Tuning a minibinder against a Paenibacillus deaminase

The target is the zinc-binding region of a cytidine and deoxycytidylate deaminase family protein from Paenibacillus.

Target sequence: MMYIEEVLKLAVELADENEQSGRGGRYGAVLMMNGIIIATGTNDVTRNCDPTAHAEIQAIRTACHTLKITELKDCEMYASDEPCPMCMSAIRWSGINRIYYARPSEPGFQTEWNERAVFASLHPME

The site centres on the target's strand residues Met33 and Ile36 to Thr40, with the turn at Asn34 and Gly35. On one side lie helical Thr62, Thr66 and Leu67, followed by a loop carrying Lys68 and Ile69. On the other lie Met1, Met2 and helical Glu6 and Leu10. The binder is a helical miniprotein of 63 residues.

Starting binder: GKEEAYKLLKKFIAKLKKVRKEKGKLDPKEFMRLFNELSKEDQEKIRKMIKENPDLFTELLNQ

Structure prediction before any mutation:
């Protein structure tokens, strides 16, 4: 059984590795289905010359390409950081059921794990 | 051990590939149905292996 805290820690580790390697910003995302990691994503904006290549977007793209689908209902996303408005819209557009994040987008010392699920705001009208 | 879990994962991936080839896609419901056919012990072995190598699922499916 995969726990929320463990998966959020993994998303943060992906973010740190991405930054330390010089490939991009400190952002990571993990997409889960039925306790299985079906895709990961990191920030590749500079490397791909793509301003939309945020970690969350990359995870969605990878999962959809791999599975040959365009809807990700019954999936949960775990992000190192609170998704920006673009990524939040993409998450909703894809049908992802739940989003968890470790660090809020605002400045401050909130690098700790955030176990609270942002569930209601990620299920429009649910 | 890990060799047994990897072999189990590859067998599961092969089933997923067959469905994707036959239907042109792998819907989450079909994924979940096939995964739930495995014993809970086997499910946990797969979850653990993929957690330890997060890209493994996509790597195997895209081969």
């Amino acid at each position: 059984m995969m726990y929320i805290e463990e998966v959020l820690k993994l998303a943060v580790e992906l973010a740190d590795e991405n930054e330390q390697s010089g490939r991009g910003g400190r952002y990571g995302a993990v997409l889960m289905m039925n306790g299985i990691i079906i895709a990961t994503g990191t920030n590749d904006v500079t490397r791909n010359c793509d301003p939309t290549a945020h970690a969350e977007i990359q995870a969605i793209r990878t999962a959809c390409h791999t599975l040959k689908i365009t809807e990700l209902k019954d999936c949960e996303m775990y992000a190192s950081d609170e998704p920006c408005p673009m990524c939040m819209s993409a998450i909703r557009w894809s049908g992802i059921n739940r989003i968890y994040y470790a660090r809020p987008s605002e400045p401050g010392f909130q690098t700790e794990w955030n176990e609270r699920a942002v569930f209601a705001s990620l299920h429009p009208m649910e | 051990g890990k060799e047994e879990a990897y072999k189990l994962l590859k067998k599961f991936i092969a089933k997923l590939k067959k469905v994707r080839k036959e239907k042109g896609k792998l819907d989450p419901k079909e994924f979940m149905r096939l995964f739930n056919e495995l014993s809970k012990e086997d499910q946990e072995k797969i979850r653990k292996m993929i957690k330890e190598n997060p890209d493994l699922f996509t790597e195997l499916l895209n081969q």

All structures and outcomes here are computed, so better or worse binding describes a predicted interface that no experiment has tested. Each candidate carries one or two binder mutations and is compared with the incumbent, the best design so far.

Candidate 1. What happens when the binder's Lys25, in the loop after helix 1, changes to Glu? Result: The mutation is predicted to destabilize the complex. Lys25 rests against the target's Lys68, and Glu does the same. An acid beside a lysine looks attractive, but no salt bridge appears, and the contacts do not explain the loss. The starting design remains the incumbent.

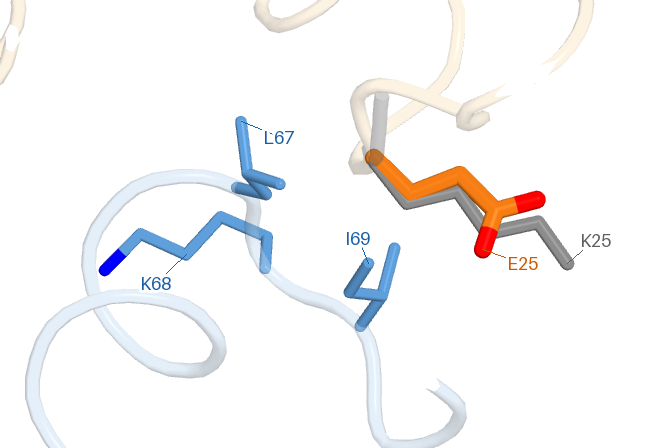
Lys25 to Glu beside the target's Leu67, Lys68 and Ile69, with the old side chain in gray, the new one in orange and target residues in blue. In every panel, a dashed line is a polar contact in that particular model; some don't hold up in repeat predictions, and the text doesn't count them.

Candidate 2. How does the binder respond to Thr58 to Ala, in helix 4? Result: The modelled interface deteriorates sharply. Thr58 fits against the target's Ala39 and Thr62, whereas the Ala candidate cannot be placed reliably on the target. Alanine lacks threonine's hydroxyl and branching methyl, so it probably leaves a gap between these small target residues. Thr58 stays.

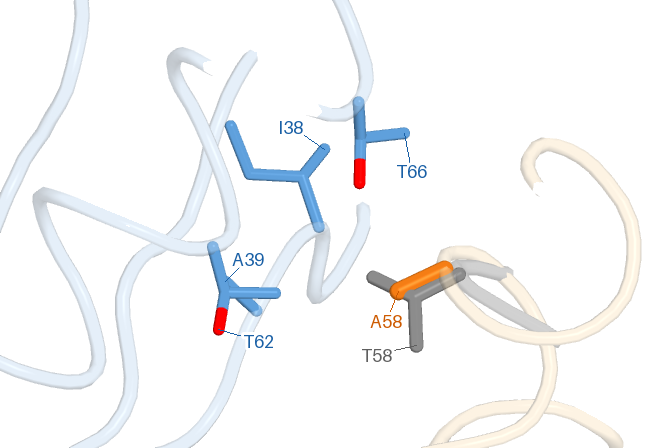
Thr58 to Ala, with the target's Ile38, Ala39, Thr62 and Thr66.

Candidate 3. What comes of pairing Leu26 to Tyr, in the first loop, with Phe31 to Leu, in helix 2? Result: This is a much poorer predicted binder. In the incumbent, Leu26 lies against the target's Leu67 and shares a backbone hydrogen bond with it, while Phe31 covers the target's Met33 and Ile36. The candidate has no dependable binding position. A bulky tyrosine might displace the loop, or leucine might fit poorly at 31, but the two effects cannot be separated. Neither mutation is kept.

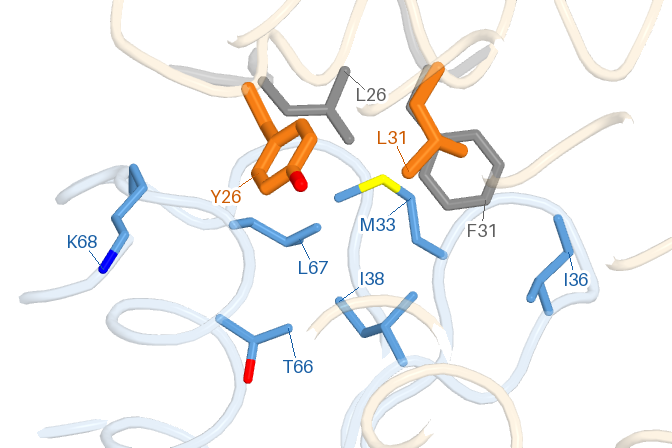
Leu26 to Tyr and Phe31 to Leu, with the target's Met33, Ile36, Ile38 and Thr66 to Lys68.

Candidate 4. What is the effect of Lys25 to Val, which puts a small hydrophobic residue in the loop? Result: The candidate is predicted to bind worse. Its placement becomes uncertain, so no contact can be named to replace the one between Lys25 and the target's Lys68. Valine branches close to the backbone and may lack the reach or flexibility this loop needs. The incumbent holds.

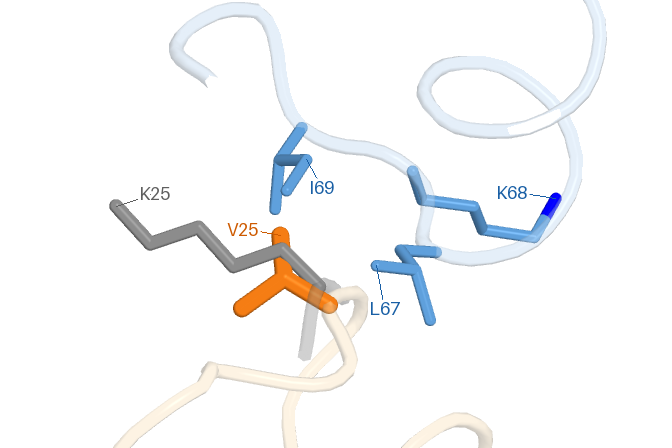
Lys25 to Val, near the target's Leu67, Lys68 and Ile69.

Candidate 5. How does Arg47 to Pro, in helix 3, play out? Result: The predicted effect is strongly negative. Arg47 hydrogen-bonds to the backbone of the target's Asn34 and lies across Gly35 and Ile36. With proline, no convincing arrangement of the complex emerges. Proline cannot donate the backbone hydrogen bond a helix needs, so distortion of helix 3 is a likely cause. The mutation is dropped.

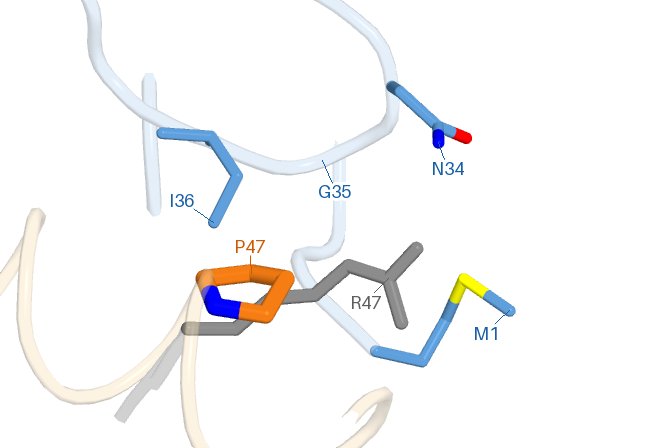
Arg47 to Pro, laid onto the earlier design's pose, with the target's Met1, Asn34, Gly35 and Ile36.

Candidate 6. What follows from Pro54 to Tyr, in the loop between helices 3 and 4? Result: The mutation is predicted to destabilize the complex severely. Pro54 touches the target's Leu10, while the Tyr candidate finds no trustworthy fit. Proline's compact, rigid ring may set the turn that presents helix 4 to the target, and tyrosine would both loosen that turn and add bulk. Pro54 is retained.

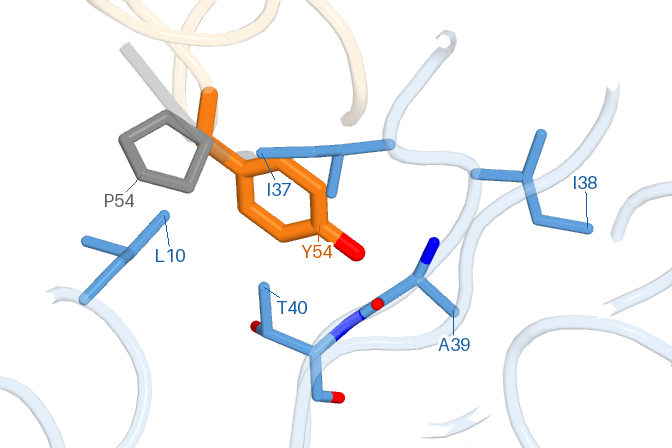
Pro54 to Tyr, laid onto the earlier design's pose, with the target's Leu10 and Ile37 to Thr40.

Candidate 7. Where does Lys25 to Ile lead? Result: The modelled interface deteriorates greatly. As with valine, the position on the target is doubtful, and the contact with the target's Lys68 cannot be confirmed. Glu, Val and Ile all fall short of Lys, which suggests that this loop prefers a long, flexible, possibly positive side chain. The starting design is still the incumbent.

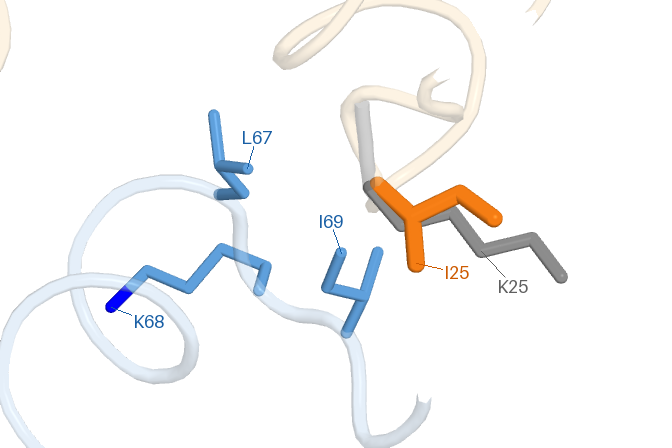
Lys25 to Ile, alongside the target's Leu67, Lys68 and Ile69.

Candidate 8. What does Arg47 to Lys do in helix 3? Result: The mutation is predicted to stabilize the complex. Lysine keeps the contact with the target's Gly35 but gives up arginine's hydrogen bond to Asn34 and its contact with Ile36. The contacts alone do not account for the gain, though they suggest that this hydrogen bond is dispensable. The candidate becomes the incumbent, carrying Lys47 forward.

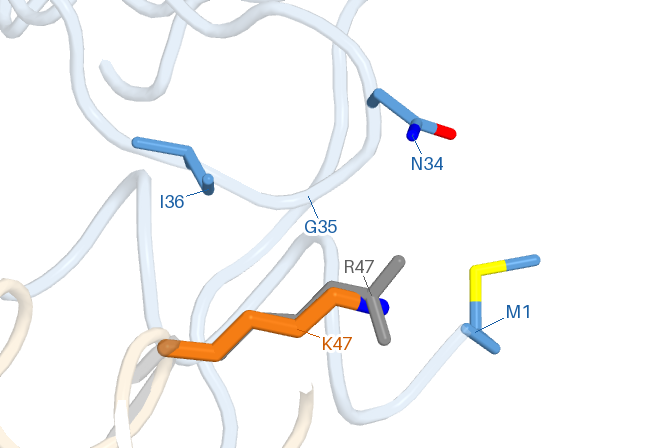
Arg47 to Lys, with the target's Met1, Asn34, Gly35 and Ile36.

Candidate 9. How does the binder fare with Lys29 to Glu, in helix 2, together with Ile50 to Leu, in helix 3? Result: It is a better predicted binder. Position 29 has no lasting contact with the target in either form. Ile50 sits against the target's Ile36 and Ile37, which Leu50 only grazes, while the binder's Met32 gains a contact with the target's Met33. The helices may settle a little differently, but neither mutation can be credited alone. Both join the incumbent.

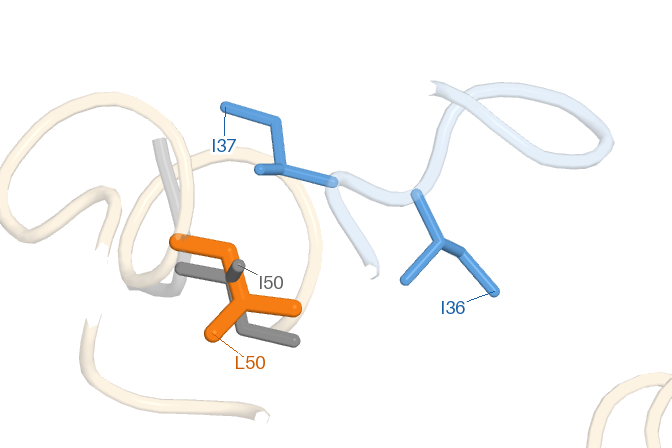
Ile50 to Leu, next to the target's Ile36 and Ile37.

Candidate 10. What happens with Lys47 to Tyr, an aromatic residue in helix 3? Result: The predicted effect is neutral. In place of lysine's contact with the target's Gly35, tyrosine meets the target's Tyr3 and Met32 and hydrogen-bonds to Glu6. The binder's Pro28 reaches the target's Lys73, its Glu29 forms a salt bridge with that lysine, and its Ile46 touches the target's Ile36. Meanwhile, the binder's Met32 loses the target's Met33. A busier interface is not necessarily a better one, and Lys47 stays.

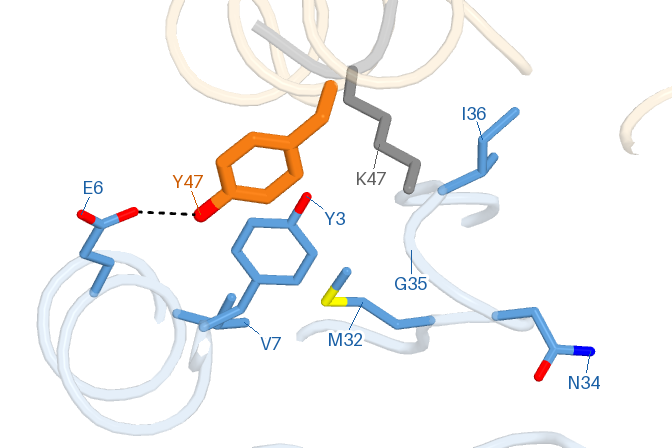
Lys47 to Tyr, among the target's Tyr3, Glu6, Val7, Met32 and Asn34 to Ile36.

Candidate 11. What is the consequence of Phe31 to Ile, in helix 2? Result: The modelled interface improves. Phenylalanine contacts the target's Met33 and Ile36, whereas isoleucine contacts Met33 and Leu67. The binder's Met32 and Phe57 pick up contacts with Ile36, and Phe57 lets go of Leu67. The smaller, branched side chain seems to let its neighbours share this hydrophobic patch more comfortably. Ile31 enters the incumbent, alongside Glu29, Lys47 and Leu50.

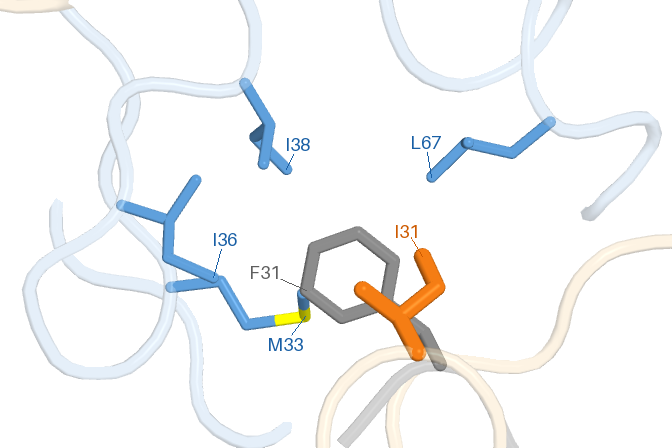
Phe31 to Ile, with the target's Met33, Ile36, Ile38 and Leu67.

Candidate 12. What do Leu8 to Val, in helix 1, and Glu52 to Lys, in helix 3, do together? Result: The candidate is predicted to bind about as well as the incumbent. Neither position keeps up a contact with the target before or after, which probably explains why even a charge reversal passes unnoticed. Neither mutation is adopted.

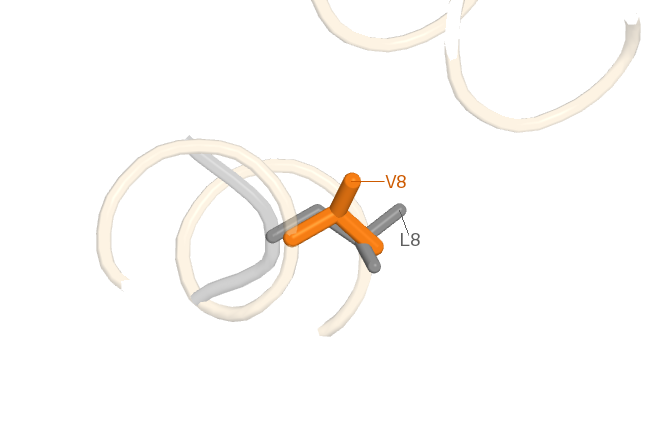
Leu8 to Val, with no target residue close enough to be drawn.

Candidate 13. How does Ile31 to Pro affect the design? Result: The candidate is predicted to bind far worse. Ile31 nestles against the target's Met33 and Leu67, but with proline the binder has no reliable placement. Proline offers less hydrophobic reach and may also disturb helix 2, which carries the interface residues Pro28, Met32 and Phe35. Ile31 remains.

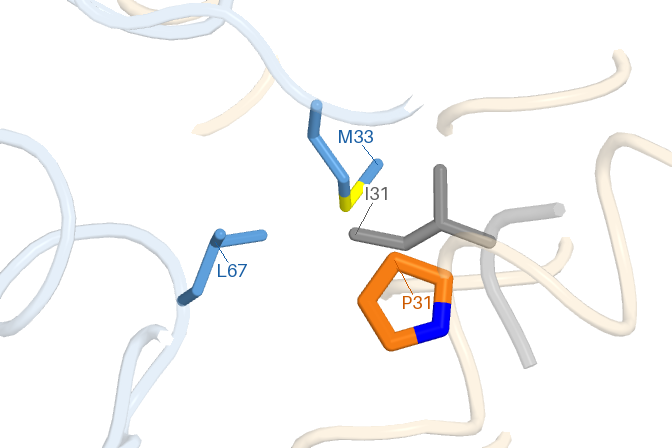
Ile31 to Pro, facing the target's Met33 and Leu67.

Candidate 14. What comes of Met32 to Ile, in helix 2, combined with the reversion Leu50 to Ile? Result: The predicted effect is negative. The binder's Met32 spans the target's Met33, Asn34 and Ile36, while Ile32 reaches only the first two. Ile50 presses on the target's Ile37, where Leu50 merely brushes Ile36 and Ile37. Reduced cover over Ile36 is a plausible cause, although either mutation could be responsible. The incumbent keeps Met32 and Leu50.

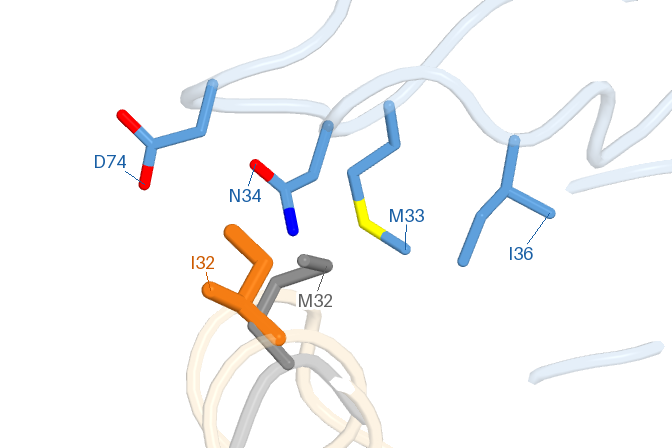
Met32 to Ile, with the target's Met33, Asn34, Ile36 and Asp74.

Candidate 15. What about Phe57 to Leu with Leu61 to Ile, both in helix 4? Result: The pair is predicted to destabilize the complex. Phe57 covers the target's Ile36 and Ile38, but Leu57 retains only Ile38. Position 61 contacts the target's Thr66 in both forms, and the binder's Pro54 gains a contact with the target's Thr40. Again the loss coincides with less cover over Ile36, hinting that the broad ring is useful, though Ile61 may contribute. Both mutations are discarded.

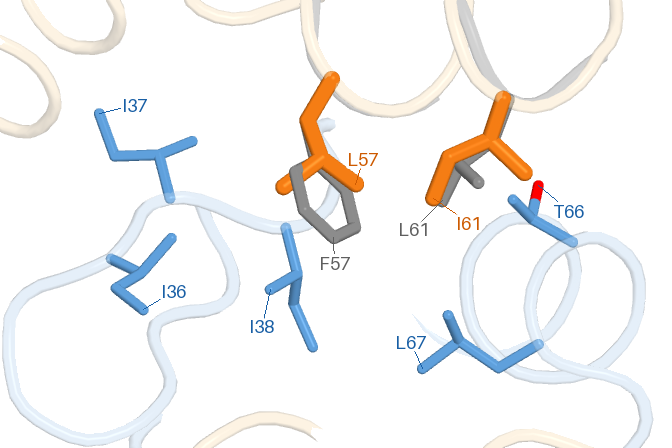
Phe57 to Leu and Leu61 to Ile, with the target's Ile36 to Ile38, Thr66 and Leu67.

Candidate 16. How does the binder take Asp27 to Glu, in the first loop, plus Glu30 to Asp, in helix 2? Result: The modelled interface is essentially unchanged. Position 27 just skims the target's Ile69 either way, and position 30 has no persistent target contact. Both mutations preserve the negative charge, so there is probably little for the target to sense. The incumbent stands.

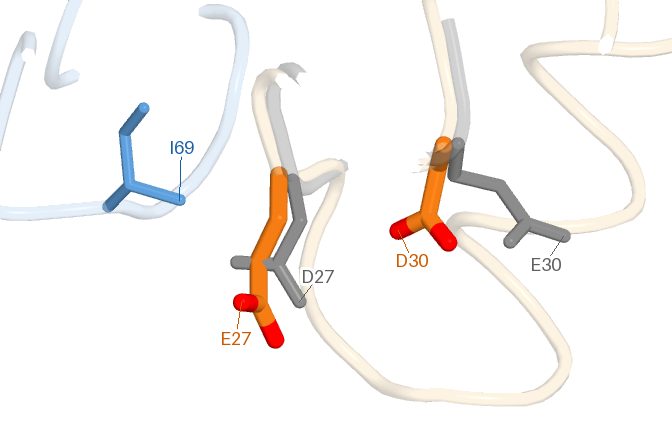
Asp27 to Glu and Glu30 to Asp, near the target's Ile69.

Candidate 17. What does Lys7 to Glu, a charge reversal in helix 1, bring? Result: It is predicted to leave the stability of the complex about the same. Neither side chain engages the target steadily, and the charge is presumably too distant to matter. Lys7 stays.

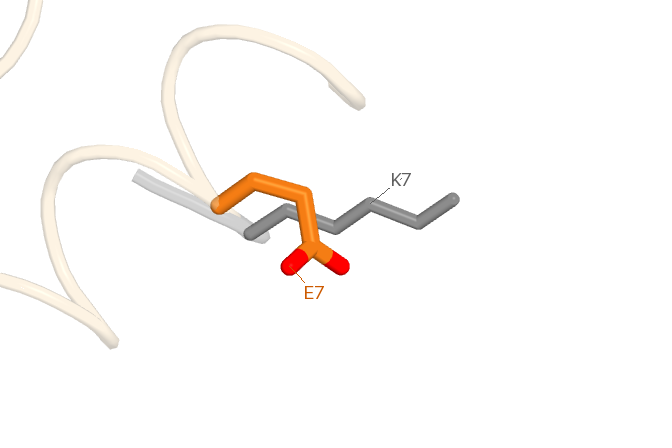
Lys7 to Glu, with no target residue within drawing distance.

Candidate 18. How does Asp27 to Glu behave on its own? Result: The predicted effect is negligible. The longer acid still makes only glancing contact with the target's Ile69. Together with candidate 16, this suggests that the two mutations there are not cancelling each other out. Asp27 is kept.

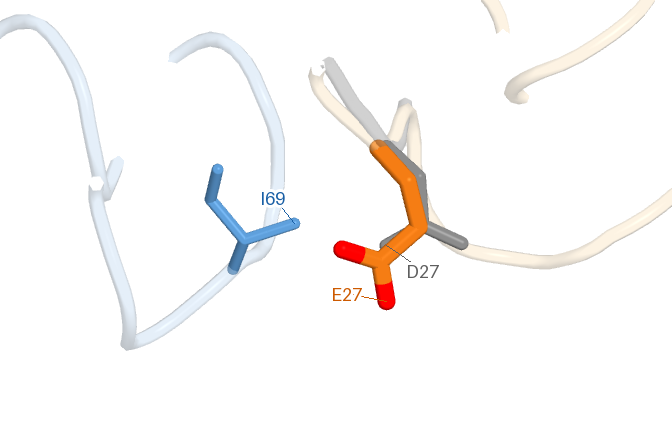
Asp27 to Glu, beside the target's Ile69.

Candidate 19. How does Leu8 to Val behave alone? Result: It is neither a better nor a poorer predicted binder. Both side chains stay clear of the target, and, as in candidate 12, helix 1 appears to tolerate the smaller one. The incumbent is unchanged.

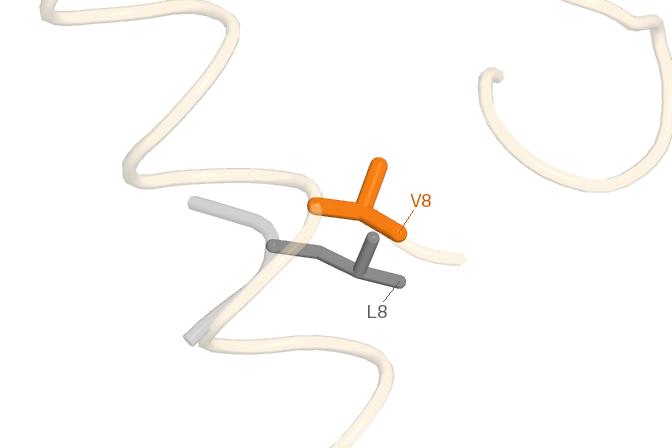
Leu8 to Val, with no target residue near enough to appear.

The best design overall is candidate 11, which carries Lys29 to Glu, Phe31 to Ile, Arg47 to Lys and Ile50 to Leu. It is predicted to bind far better than the starting design, and its interface is modelled with confidence.

Final binder: GKEEAYKLLKKFIAKLKKVRKEKGKLDPEEIMRLFNELSKEDQEKIKKMLKENPDLFTELLNQ

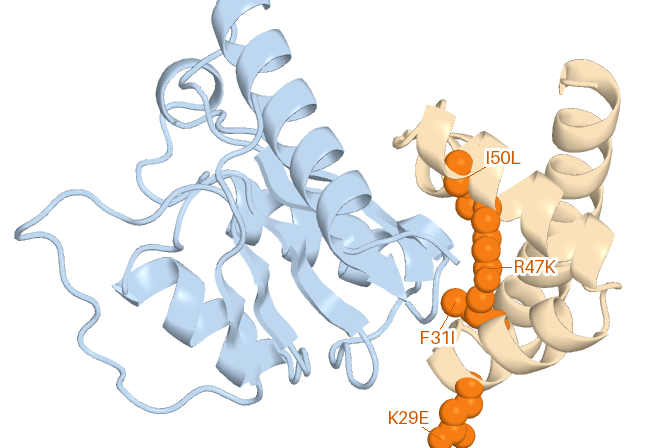
The whole final complex, with the target in pale blue, the binder in pale orange and the side chains that differ from the start as orange spheres.

For this target, the predictions favor well-fitted hydrophobic cover over its Met33, Ile36, Ile38 and Leu67. The binder supplies this through Leu26, Pro28, branched Ile31, flexible Met32 and aromatic Phe35 and Phe57. They also favor threonine at binder position 58 against the target's Ala39, Thr62 and Thr66, proline at 54 against its Leu10, and lysine at 25 against its Lys68. At binder position 47, lysine and tyrosine do about equally well, with lysine preferred to arginine.

Polar contacts frame the modelled patch, although their individual worth is untested. The binder's Arg20 and Asn62 hydrogen-bond to the target's Thr66, Asp55 to its Thr40, and the Leu26 backbone to its Leu67, while the binder's Lys51 pairs with the target's Glu6.

Within the binder, the predictions argue against proline at helical positions 31 and 47, alanine at 58, tyrosine at 54, and Glu, Val or Ile at 25. Less firmly, because the evidence comes from paired mutations, they discourage tyrosine at 26 with leucine at 31, and changes at 32 or 57 that uncover the target's Ile36. The mutations tried at peripheral binder positions 7, 8, 27, 30 and 52 make little predicted difference, so the fit over the target's hydrophobic patch deserves attention first.